# Mutating an antibody Fv against a bacterial DUF2442 domain-containing protein

The target was a bacterial DUF2442 domain-containing protein: MDITHVEAIANHRLRVTFREHGSKIFDLRPYLGKGIFKELKNERYFRKVRIVRGGIEWPHQQDLSAETLYYRSVPLR

The starting Fv, numbered sequentially along each chain: VH: QVQLQESGPGLVEPSGTLSLTCAVSGGFFSKKYAYTWVRQTPGTGLEWIGEIDHLEVPLYNPSLKSRVTISVDKSKNQFSLKLSSVIAADTAAYYCARILHRLRAFDYWGQGTLVTVSS VL: DIQMTQSPSSLSASVGDRVSITCRASQNIGSYLNWYQQKPGKAPKLLINAASRLQSGVPSRVSGSGSGTDFTLTISSLQSEDFATYYCQQSYDLLLTFGQGTKVEIK

In silico complex, binder last:
């Protein structure tokens, strides 16, 4: 599952671009109450997301798989 | 080797709550997997109820979403199903299973448990 | 919702027969299709992923083919342990859906 771009956007959402499937919007808000994901409530920290092998990651090891991002996102309009 | 085992009451009164637990041995809470409930009747076949990911965020079949809750007890290596306001049509064999995210395939299943909604 | 339609609903066959089961998706799902075998009183068992990739431990007489909307599961020489119900399942969409099943019975 190939992510080519990730961008933090308003309301704790991510724009995620997949090599073969275009861009989708992932809503992180359901995750913000979950363990180490609580730190992502901070917008400056949330913007530090990066692409890693198999998904995305934040500096303190919050991660999401490319499959989760693909299947739980909505198409970009 | 992963093994899954359903438990819970086999009989539920109409309008009551169906409640099942799945014990997981040999692995749990990995970003590679989700844990899920599937039910089966002769009339409707296999129906995916919903899943819960390694971050304990559930996802539900829209047809059941208003009545279903899936949750995790990490300390017991268990996840659960609650289905509220049950009716006769909810009588089914209920399976817990693991979804391998890369394939979105149900690669391990519990033995299944029959739940009957008494009339 | 992606609807999965299997045919036939049932078939009768003898040991040694070649059997084929079809699965049709209501939209193009690429190769995102899995097959399961279920024996009475047992949970389903994953046989094939990605339309054609055999799971470990599945006999080579079992094969899958197809892409897009039309998929086929084939058992090239039916054995006594192959009498069961078979299900397809699409893995393309978030909402996972199954075919209604095909029962393979002894003649």
């Amino acid at each position: 599952m190939d992510i080519t771009h990730v961008e933090a956007i308003a309301n704790h959402r991510l724009r995620v671009t997949f090599r073969e499937h275009g861009s989708k919007i992932f809503d992180l808000r359901p995750y913000l109450g979950k363990g180490i994901f609580k730190e992502l409530k901070n917008e400056r920290y949330f913007r530090k997301v990066r692409i890693v092998r198999g998904g995305i990651e934040w500096p303190h090891q919050q991660d999401l798989s490319a499959e989760t991002l693909y299947y739980r996102s909505v198409p970009l309009r | 080797q992963v093994q899954l085992q359903e438990s819970g009451p086999g009989l539920v009164e109409p309008s009551g709550t169906l409640s099942l637990t799945c014990a997981v041995s040999g692995g749990f809470f990995s970003k590679k997997y989700a844990y899920t409930w599937v039910r089966q009747t002769p009339g409707t076949g296999l129906e995916w109820i919903g899943e819960i990911d390694h971050l304990e965020v559930p996802l539900y079949n829209p047809s059941l979403k208003s009545r279903v809750t899936i949750s995790v007890d990490k300390s017991k290596n268990q996840f659960s199903l609650k289905l509220s306001s049950v009716i006769a049509a909810d009588t089914a064999a209920y399976y817990c299973a693991r979804i391998l995210h890369r394939l979105r395939a149900f690669d391990y299943w519990g033995q299944g448990t029959l739940v009957t909604v008494s009339s | 919702d992606i609807q999965m339609t299997q045919s036939p609903s049932s078939l009768s066959a003898s040991v040694g027969d070649r059997v084929s089961i079809t699965c049709r998706a209501s939209q193009n799902i690429g190769s995102y299709l899995n097959w399961y075998q279920q024996k009475p009183g047992k949970a389903p068992k994953l046989l094939i992923n990605a339309a054609s990739r055999l799971q470990s431990g599945v006999p080579s007489r079992v094969s899958g083919s197809g892409s897009g909307t039309d998929f086929t599961l084939t058992i090239s020489s039916l054995q006594s342990e192959d009498f069961a119900t078979y299900y397809c399942q699409q893995s393309y969409d978030l909402l996972l859906t199954f075919g209604q099943g095909t029962k393979v019975e002894i003649k």

All structures and outcomes here were computed, so every effect on binding is a prediction rather than a measurement.

## Trial 1: light Y92→R

Basically, light Y92→R pushed predicted binding upward. This CDR-L3 tyrosine had only grazed target Y71, whereas arginine also brushed H21 and Y70. Its longer reach may have helped, although such faint contacts explain little. The variant became the working design.

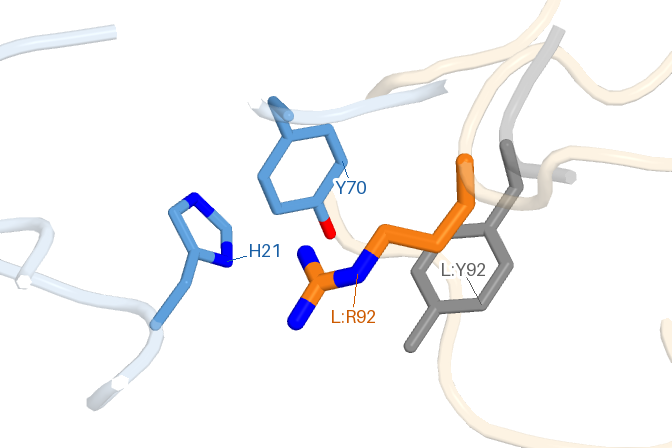
Light Y92→R near target H21 and Y70, with the old side chain gray, the new one orange and target residues blue. Throughout, dashed lines are the polar contacts of just the one model drawn; the discussion ignores those that don't recur across predictions.

## Trial 2: heavy L55→E

The predicted effect of heavy L55→E was unfavorable. The CDR-H2 leucine had rested against target Y31 and F37, and with glutamate the complex could not be modelled reliably. That aromatic patch probably offered a carboxylate no compensation for shedding water. Leucine stayed.

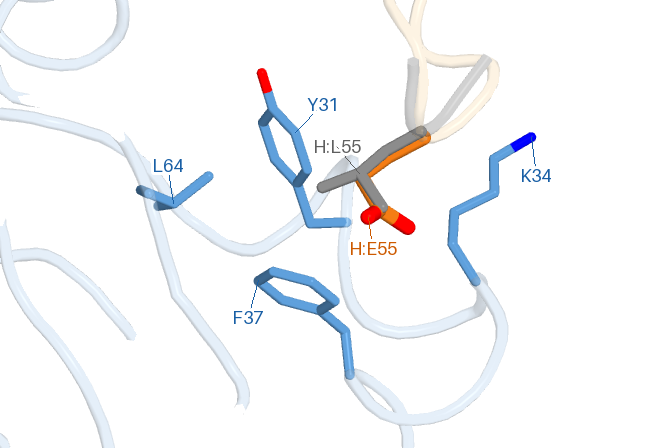
Heavy L55→E with target Y31, K34, F37 and L64.

## Trial 3: heavy I99→W / light R92→Y

Predicted binding after heavy I99→W / light R92→Y was much weaker, and both were dropped. Heavy I99, in CDR-H3, had made no consistent target contact, and the variant's placement was uncertain. Tryptophan may have crowded the loop, but the pair also undid the earlier gain at light 92.

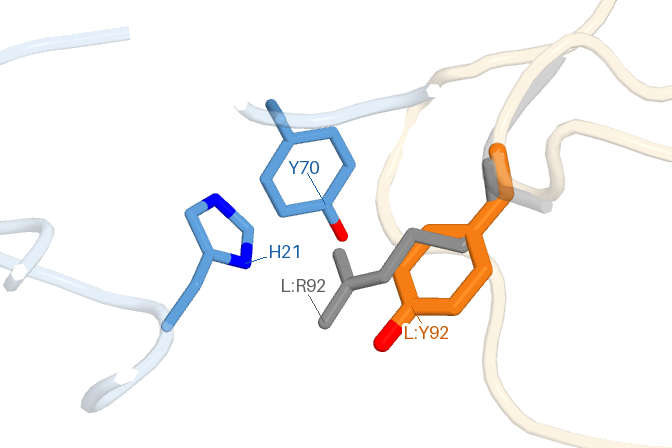
Light R92→Y near target H21 and Y70, with the variant laid onto the earlier pose.

## Trial 4: heavy L55→D / R104→M

When heavy L55→D / R104→M was introduced into the working design, predicted binding fell sharply. The original residues had lain against target Y31 and F37, and against Y71, respectively. No dependable pose emerged. Aspartate plausibly repeated glutamate's mismatch, though methionine may have contributed. Neither was kept.

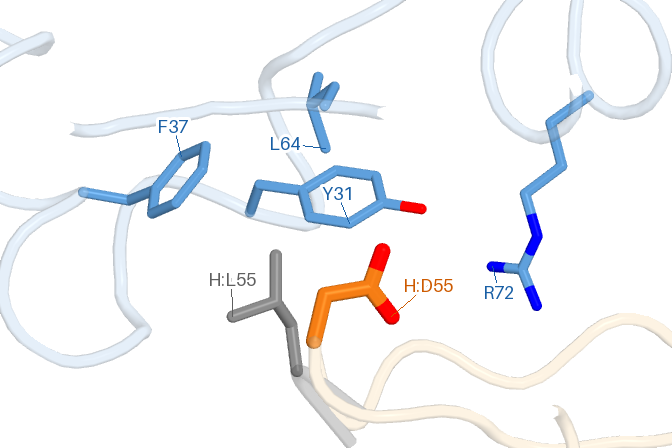
Heavy L55→D with target Y31, F37, L64 and R72, the variant laid onto the earlier pose.

## Trial 5: light L94→V

Light L94→V basically moved predicted binding nowhere. Valine met target Y71 from CDR-L3 just as leucine had, suggesting that a smaller hydrophobic group sufficed. The working design kept leucine.

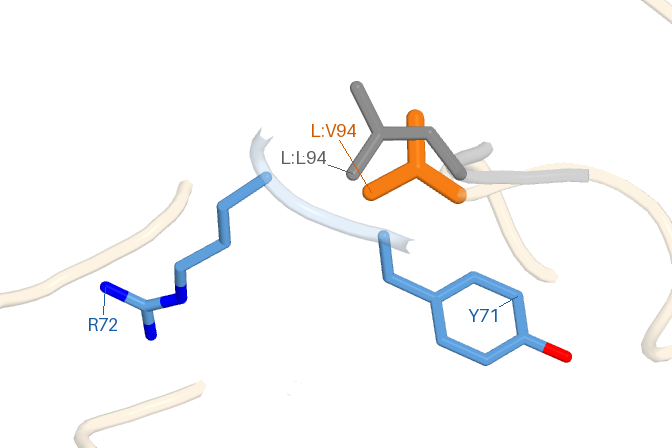
Light L94→V beside target Y71 and R72.

## Trial 6: heavy V57→L / R104→M

The modelled effect of heavy V57→L / R104→M was strongly unfavorable, and the pair was discarded. The CDR-H2 valine had nestled against target P30, Y31 and K34, with a backbone hydrogen bond to R72. The variant could not be placed reliably. Leucine may have fitted that niche poorly, but R104→M had now appeared in both this loss and trial 4.

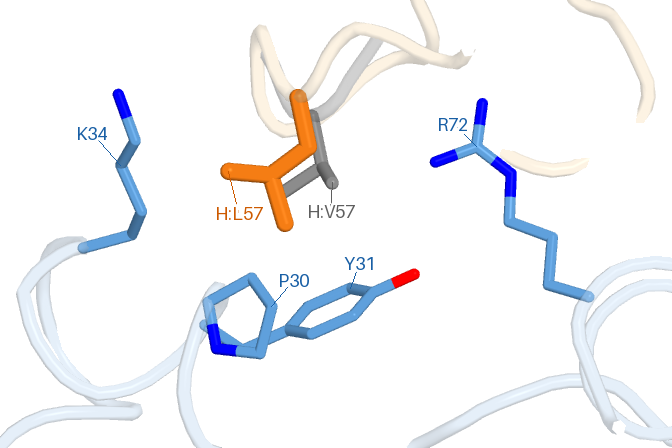
Heavy V57→L among target P30, Y31, K34 and R72.

## Trial 7: heavy H101→A / L103→Y

Binding after heavy H101→A / L103→Y was predicted to be stronger, and both CDR-H3 mutations were carried forward. Histidine had leaned on target E67, while alanine only skimmed E67 and Y71. Neither residue at heavy 103 held a consistent contact. Light Y32 gained packing against target M1, and light L94 loosened from Y71. The contacts gave no clear explanation, and neither mutation could be credited alone.

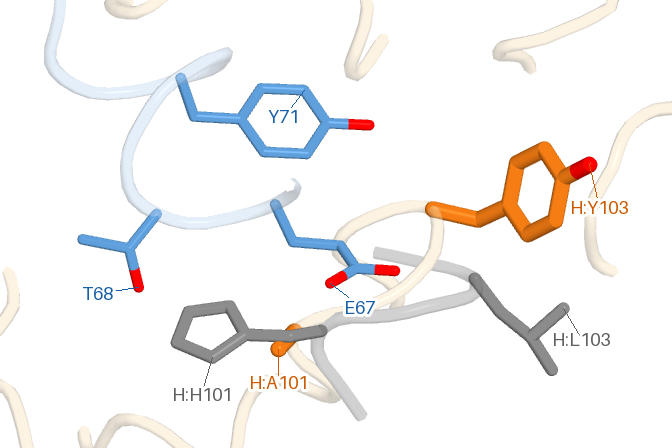
Heavy H101→A / L103→Y near target E67, T68 and Y71.

## Trial 8: light L94→V

When light L94→V was introduced into this newer working design, predicted binding was essentially unchanged. Both side chains now only grazed target Y71, so shortening probably cost little. Leucine again stayed.

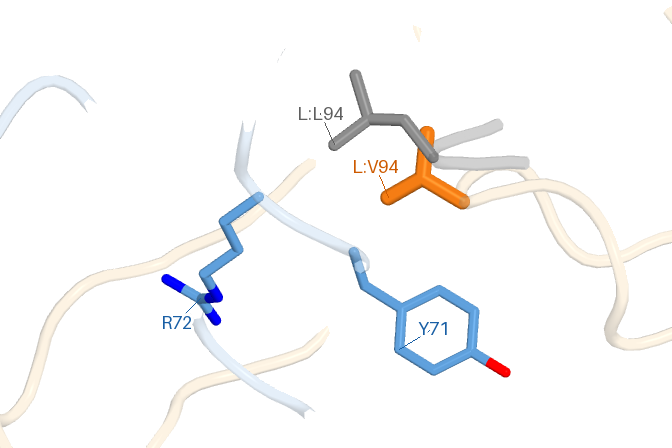
Light L94→V near target Y71 and R72.

## Trial 9: heavy V57→M / L59→Y

Basically, heavy V57→M / L59→Y pushed predicted binding downward. Methionine kept valine's packing partners, and tyrosine lay against target R72 as leucine had. However, the backbone hydrogen bond from heavy 57 to R72 disappeared, as did the bond from heavy D53 to target Y31. The extra bulk may have displaced CDR-H2, outweighing firmer contact between heavy A101 and target E67. Neither mutation was retained.

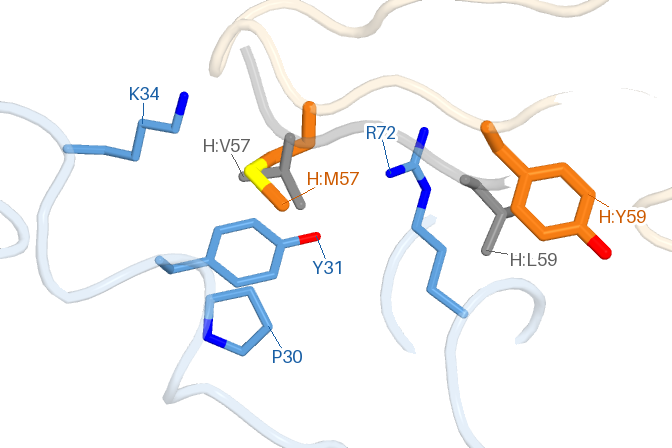
Heavy V57→M / L59→Y with target P30, Y31, K34 and R72.

## Trial 10: heavy L55→S

The computed effect of heavy L55→S was strongly unfavorable. Serine left target F37 and merely brushed Y31, K34 and R72. The Fv shifted, breaking the heavy K31 salt bridge to target D63, the heavy D53 bond to Y31 and the light Y32 contact with M1. Since a neutral polar residue also fared badly, the lost hydrophobic packing probably mattered beyond any charge penalty. Leucine stayed.

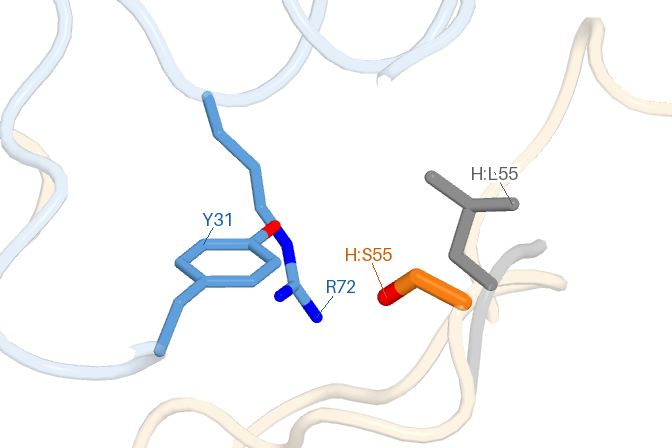
Heavy L55→S near target Y31 and R72, with the old binder laid onto the new pose.

## Trial 11: heavy R104→K

Predicted binding after heavy R104→K was stronger, and lysine joined the working design. It preserved the positive charge and the packing against target Y71, while light R92 gained a backbone hydrogen bond to Y70. The slimmer side chain may have let the neighboring light chain settle closer.

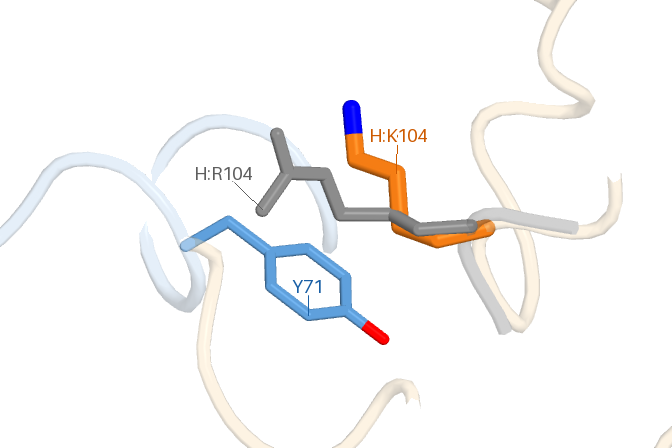
Heavy R104→K against target Y71.

## Trial 12: heavy P58→F

When heavy P58→F entered the working design, modelled binding was greatly weakened. Proline had only grazed target R72, and phenylalanine only grazed K34, but the Fv moved. Heavy A34 and E51 engaged target Y71, while heavy K31 lost D63, heavy L55 lost F37 and light Y32 lost M1. Proline, which was kept, probably mattered by shaping CDR-H2.

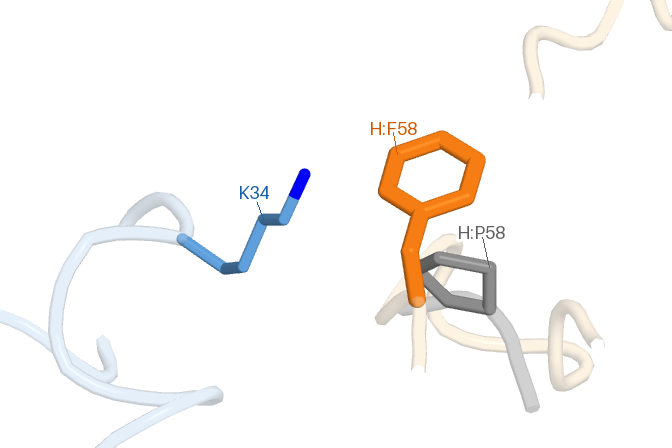
Heavy P58→F near target K34.

## Trial 13: heavy D53→E

Heavy D53→E basically pushed predicted binding down. The CDR-H2 aspartate had hydrogen-bonded to target Y31 and formed a closely packed salt bridge with R72. Glutamate hardly reached either, and heavy V57 slipped off target K34, although heavy K31 drew closer to D63. The added methylene apparently misplaced the carboxylate, so aspartate stayed.

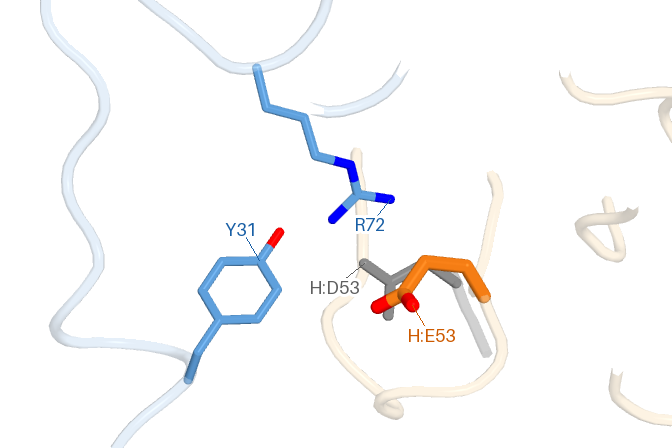
Heavy D53→E with target Y31 and R72.

## Trial 14: heavy Y103→D / light L94→D

The predicted effect of heavy Y103→D / light L94→D was very unfavorable, and both were dropped. The tyrosine had skimmed target Y71, and the leucine had been lying against it. Neither aspartate engaged that ring, the light one only brushing V74. The Fv shifted and, despite new contacts with target E67 and Y71, lost the same contacts with D63, F37 and M1 as in trial 12. Carboxylates may have suited this aromatic neighborhood poorly.

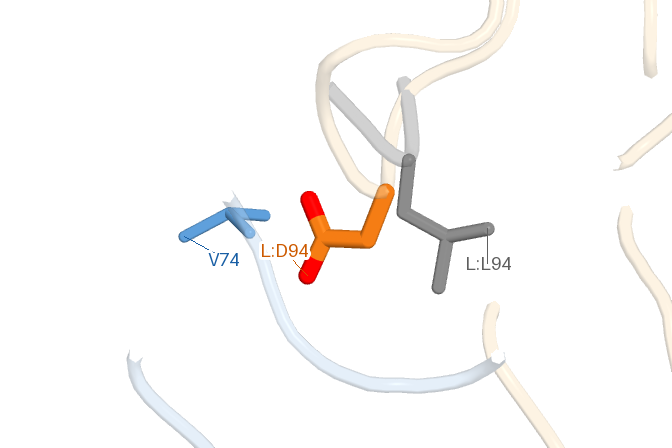
Light L94→D near target V74, with the old binder laid onto the new pose.

## Trial 15: heavy K104→I / light L94→M

Binding after heavy K104→I / light L94→M was expected to be much weaker. Isoleucine covered target Y70 as well as Y71, and methionine moved from Y71 to R72. Heavy E51 engaged Y71, but light S91 and R92 lost their backbone hydrogen bonds to Y71 and Y70. The added packing apparently did not compensate, and neither mutation was kept.

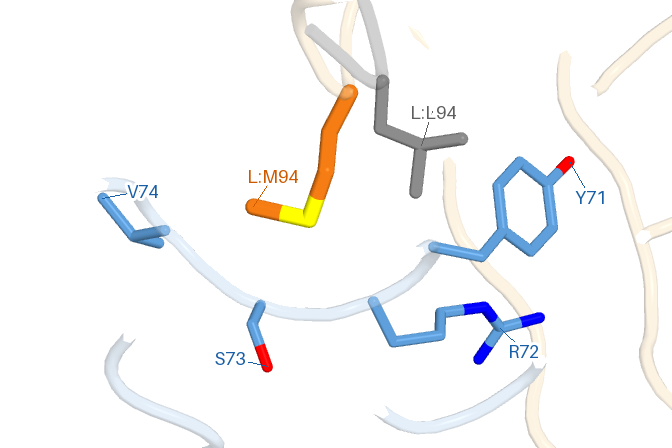
Light L94→M with target Y71, R72, S73 and V74, the old binder laid onto the new pose.

## Trial 16: light S91→Q / L94→F

When light S91→Q / L94→F was introduced, predicted binding stayed about level. Glutamine kept serine's backbone hydrogen bond to target Y71, which needs no particular side chain, and phenylalanine took over leucine's contact with that ring. The working design was unchanged.

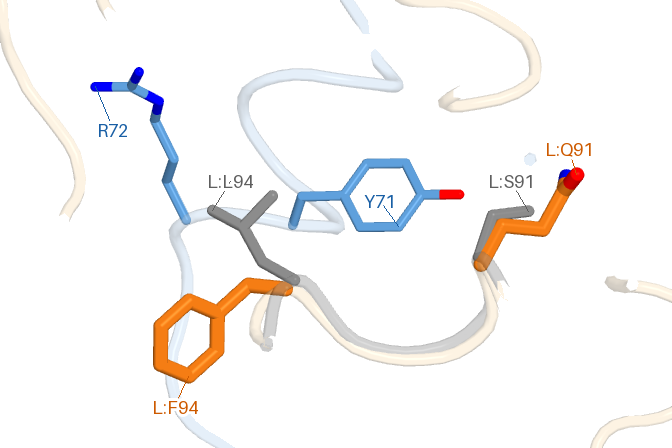
Light S91→Q / L94→F beside target Y71 and R72.

## Trial 17: heavy F28→S / R102→L

Basically, heavy F28→S / R102→L moved predicted binding upward, and both were adopted. Heavy 28, in CDR-H1, had no consistent contact either way. At heavy 102, arginine had lain against target E67, whereas leucine settled onto H21 and Y70, a sensible home for a hydrophobic group.

The Fv shifted, bringing heavy K31, K32 and A34 onto target S65, E67 and Y71, respectively. Light Y32 left M1, and light S91 and R92 gave up their backbone bonds. The leucine contact could explain the gain, but it was never tested alone.

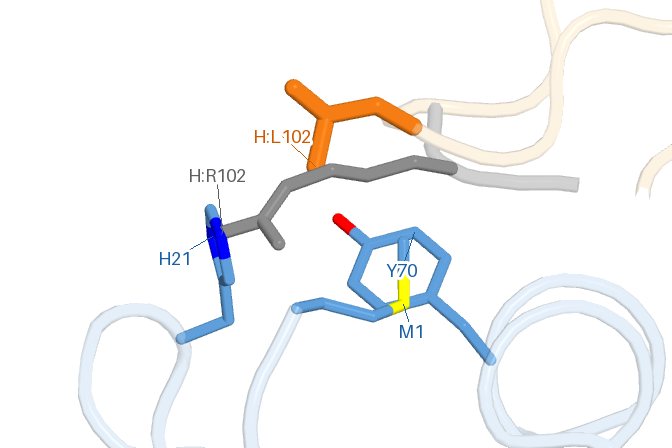
Heavy R102→L with target M1, H21 and Y70, the old binder laid onto the new pose.

## Trial 18: heavy Y103→E / light R92→Y

The modelled effect of heavy Y103→E / light R92→Y was strongly unfavorable, so neither was kept. Glutamate lost the tyrosine's faint contacts with target H21 and Y70. Light R92 had been hydrogen-bonding to the target P75 backbone, despite the like charge of R77 nearby, and tyrosine retained only the packing. Heavy K31 abandoned target D63 and S65 for a salt bridge with E67, which heavy K32 left. Either mutation could have driven the loss.

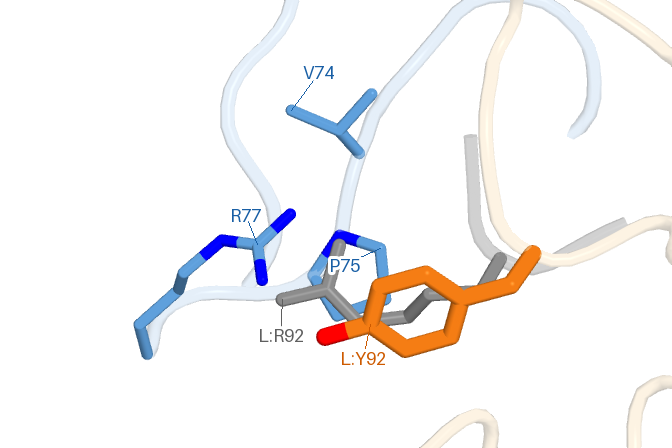
Light R92→Y near target V74, P75 and R77.

## What this target wants from a binder

The best design came from trial 17 and carried heavy F28→S / H101→A / R102→L / L103→Y / R104→K and light Y92→R. It was predicted to bind far better than the start, with a confidently modelled interface.

Its sequence: VH: QVQLQESGPGLVEPSGTLSLTCAVSGGSFSKKYAYTWVRQTPGTGLEWIGEIDHLEVPLYNPSLKSRVTISVDKSKNQFSLKLSSVIAADTAAYYCARILALYKAFDYWGQGTLVTVSS VL: DIQMTQSPSSLSASVGDRVSITCRASQNIGSYLNWYQQKPGKAPKLLINAASRLQSGVPSRVSGSGSGTDFTLTISSLQSEDFATYYCQQSRDLLLTFGQGTKVEIK

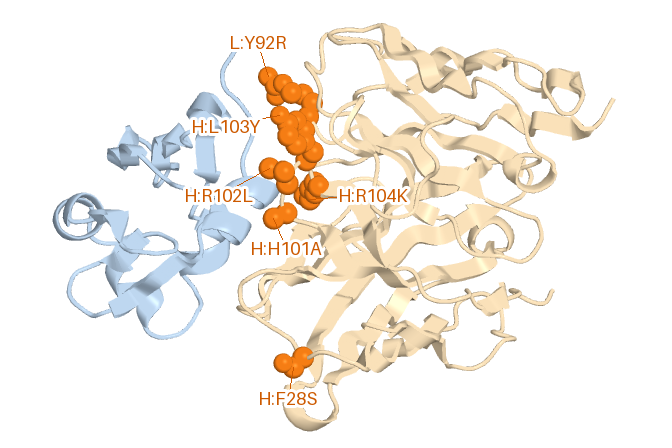
The final complex, with the target pale blue, the binder pale orange and side chains that differ from the start as orange spheres.

The predictions favored an intact CDR-H2. That meant hydrophobic heavy L55 against target Y31 and F37, a short carboxylate at heavy 53 bridging to R72 alongside heavy E51, and proline at heavy 58. Compact heavy V57 and L59 also appeared preferable, though they were changed only in pairs. Heavy K31 supplied a positive partner for target D63.

Around target Y70 and Y71, the predictions favored lysine at heavy 104 and, with the caveat of paired mutations, alanine, leucine and tyrosine at heavy 101 to 103. They preferred arginine to tyrosine at light 92, which ended beside target P75. Light 94 tolerated leucine, valine or, alongside light Q91, phenylalanine.

They argued against polar or acidic residues at heavy 55, a longer acid at heavy 53 and phenylalanine at heavy 58. Acids at heavy 103 or light 94, and hydrophobic replacements at heavy 104, appeared only in pairs predicted to bind much more weakly, so they are suspect but individually unproven.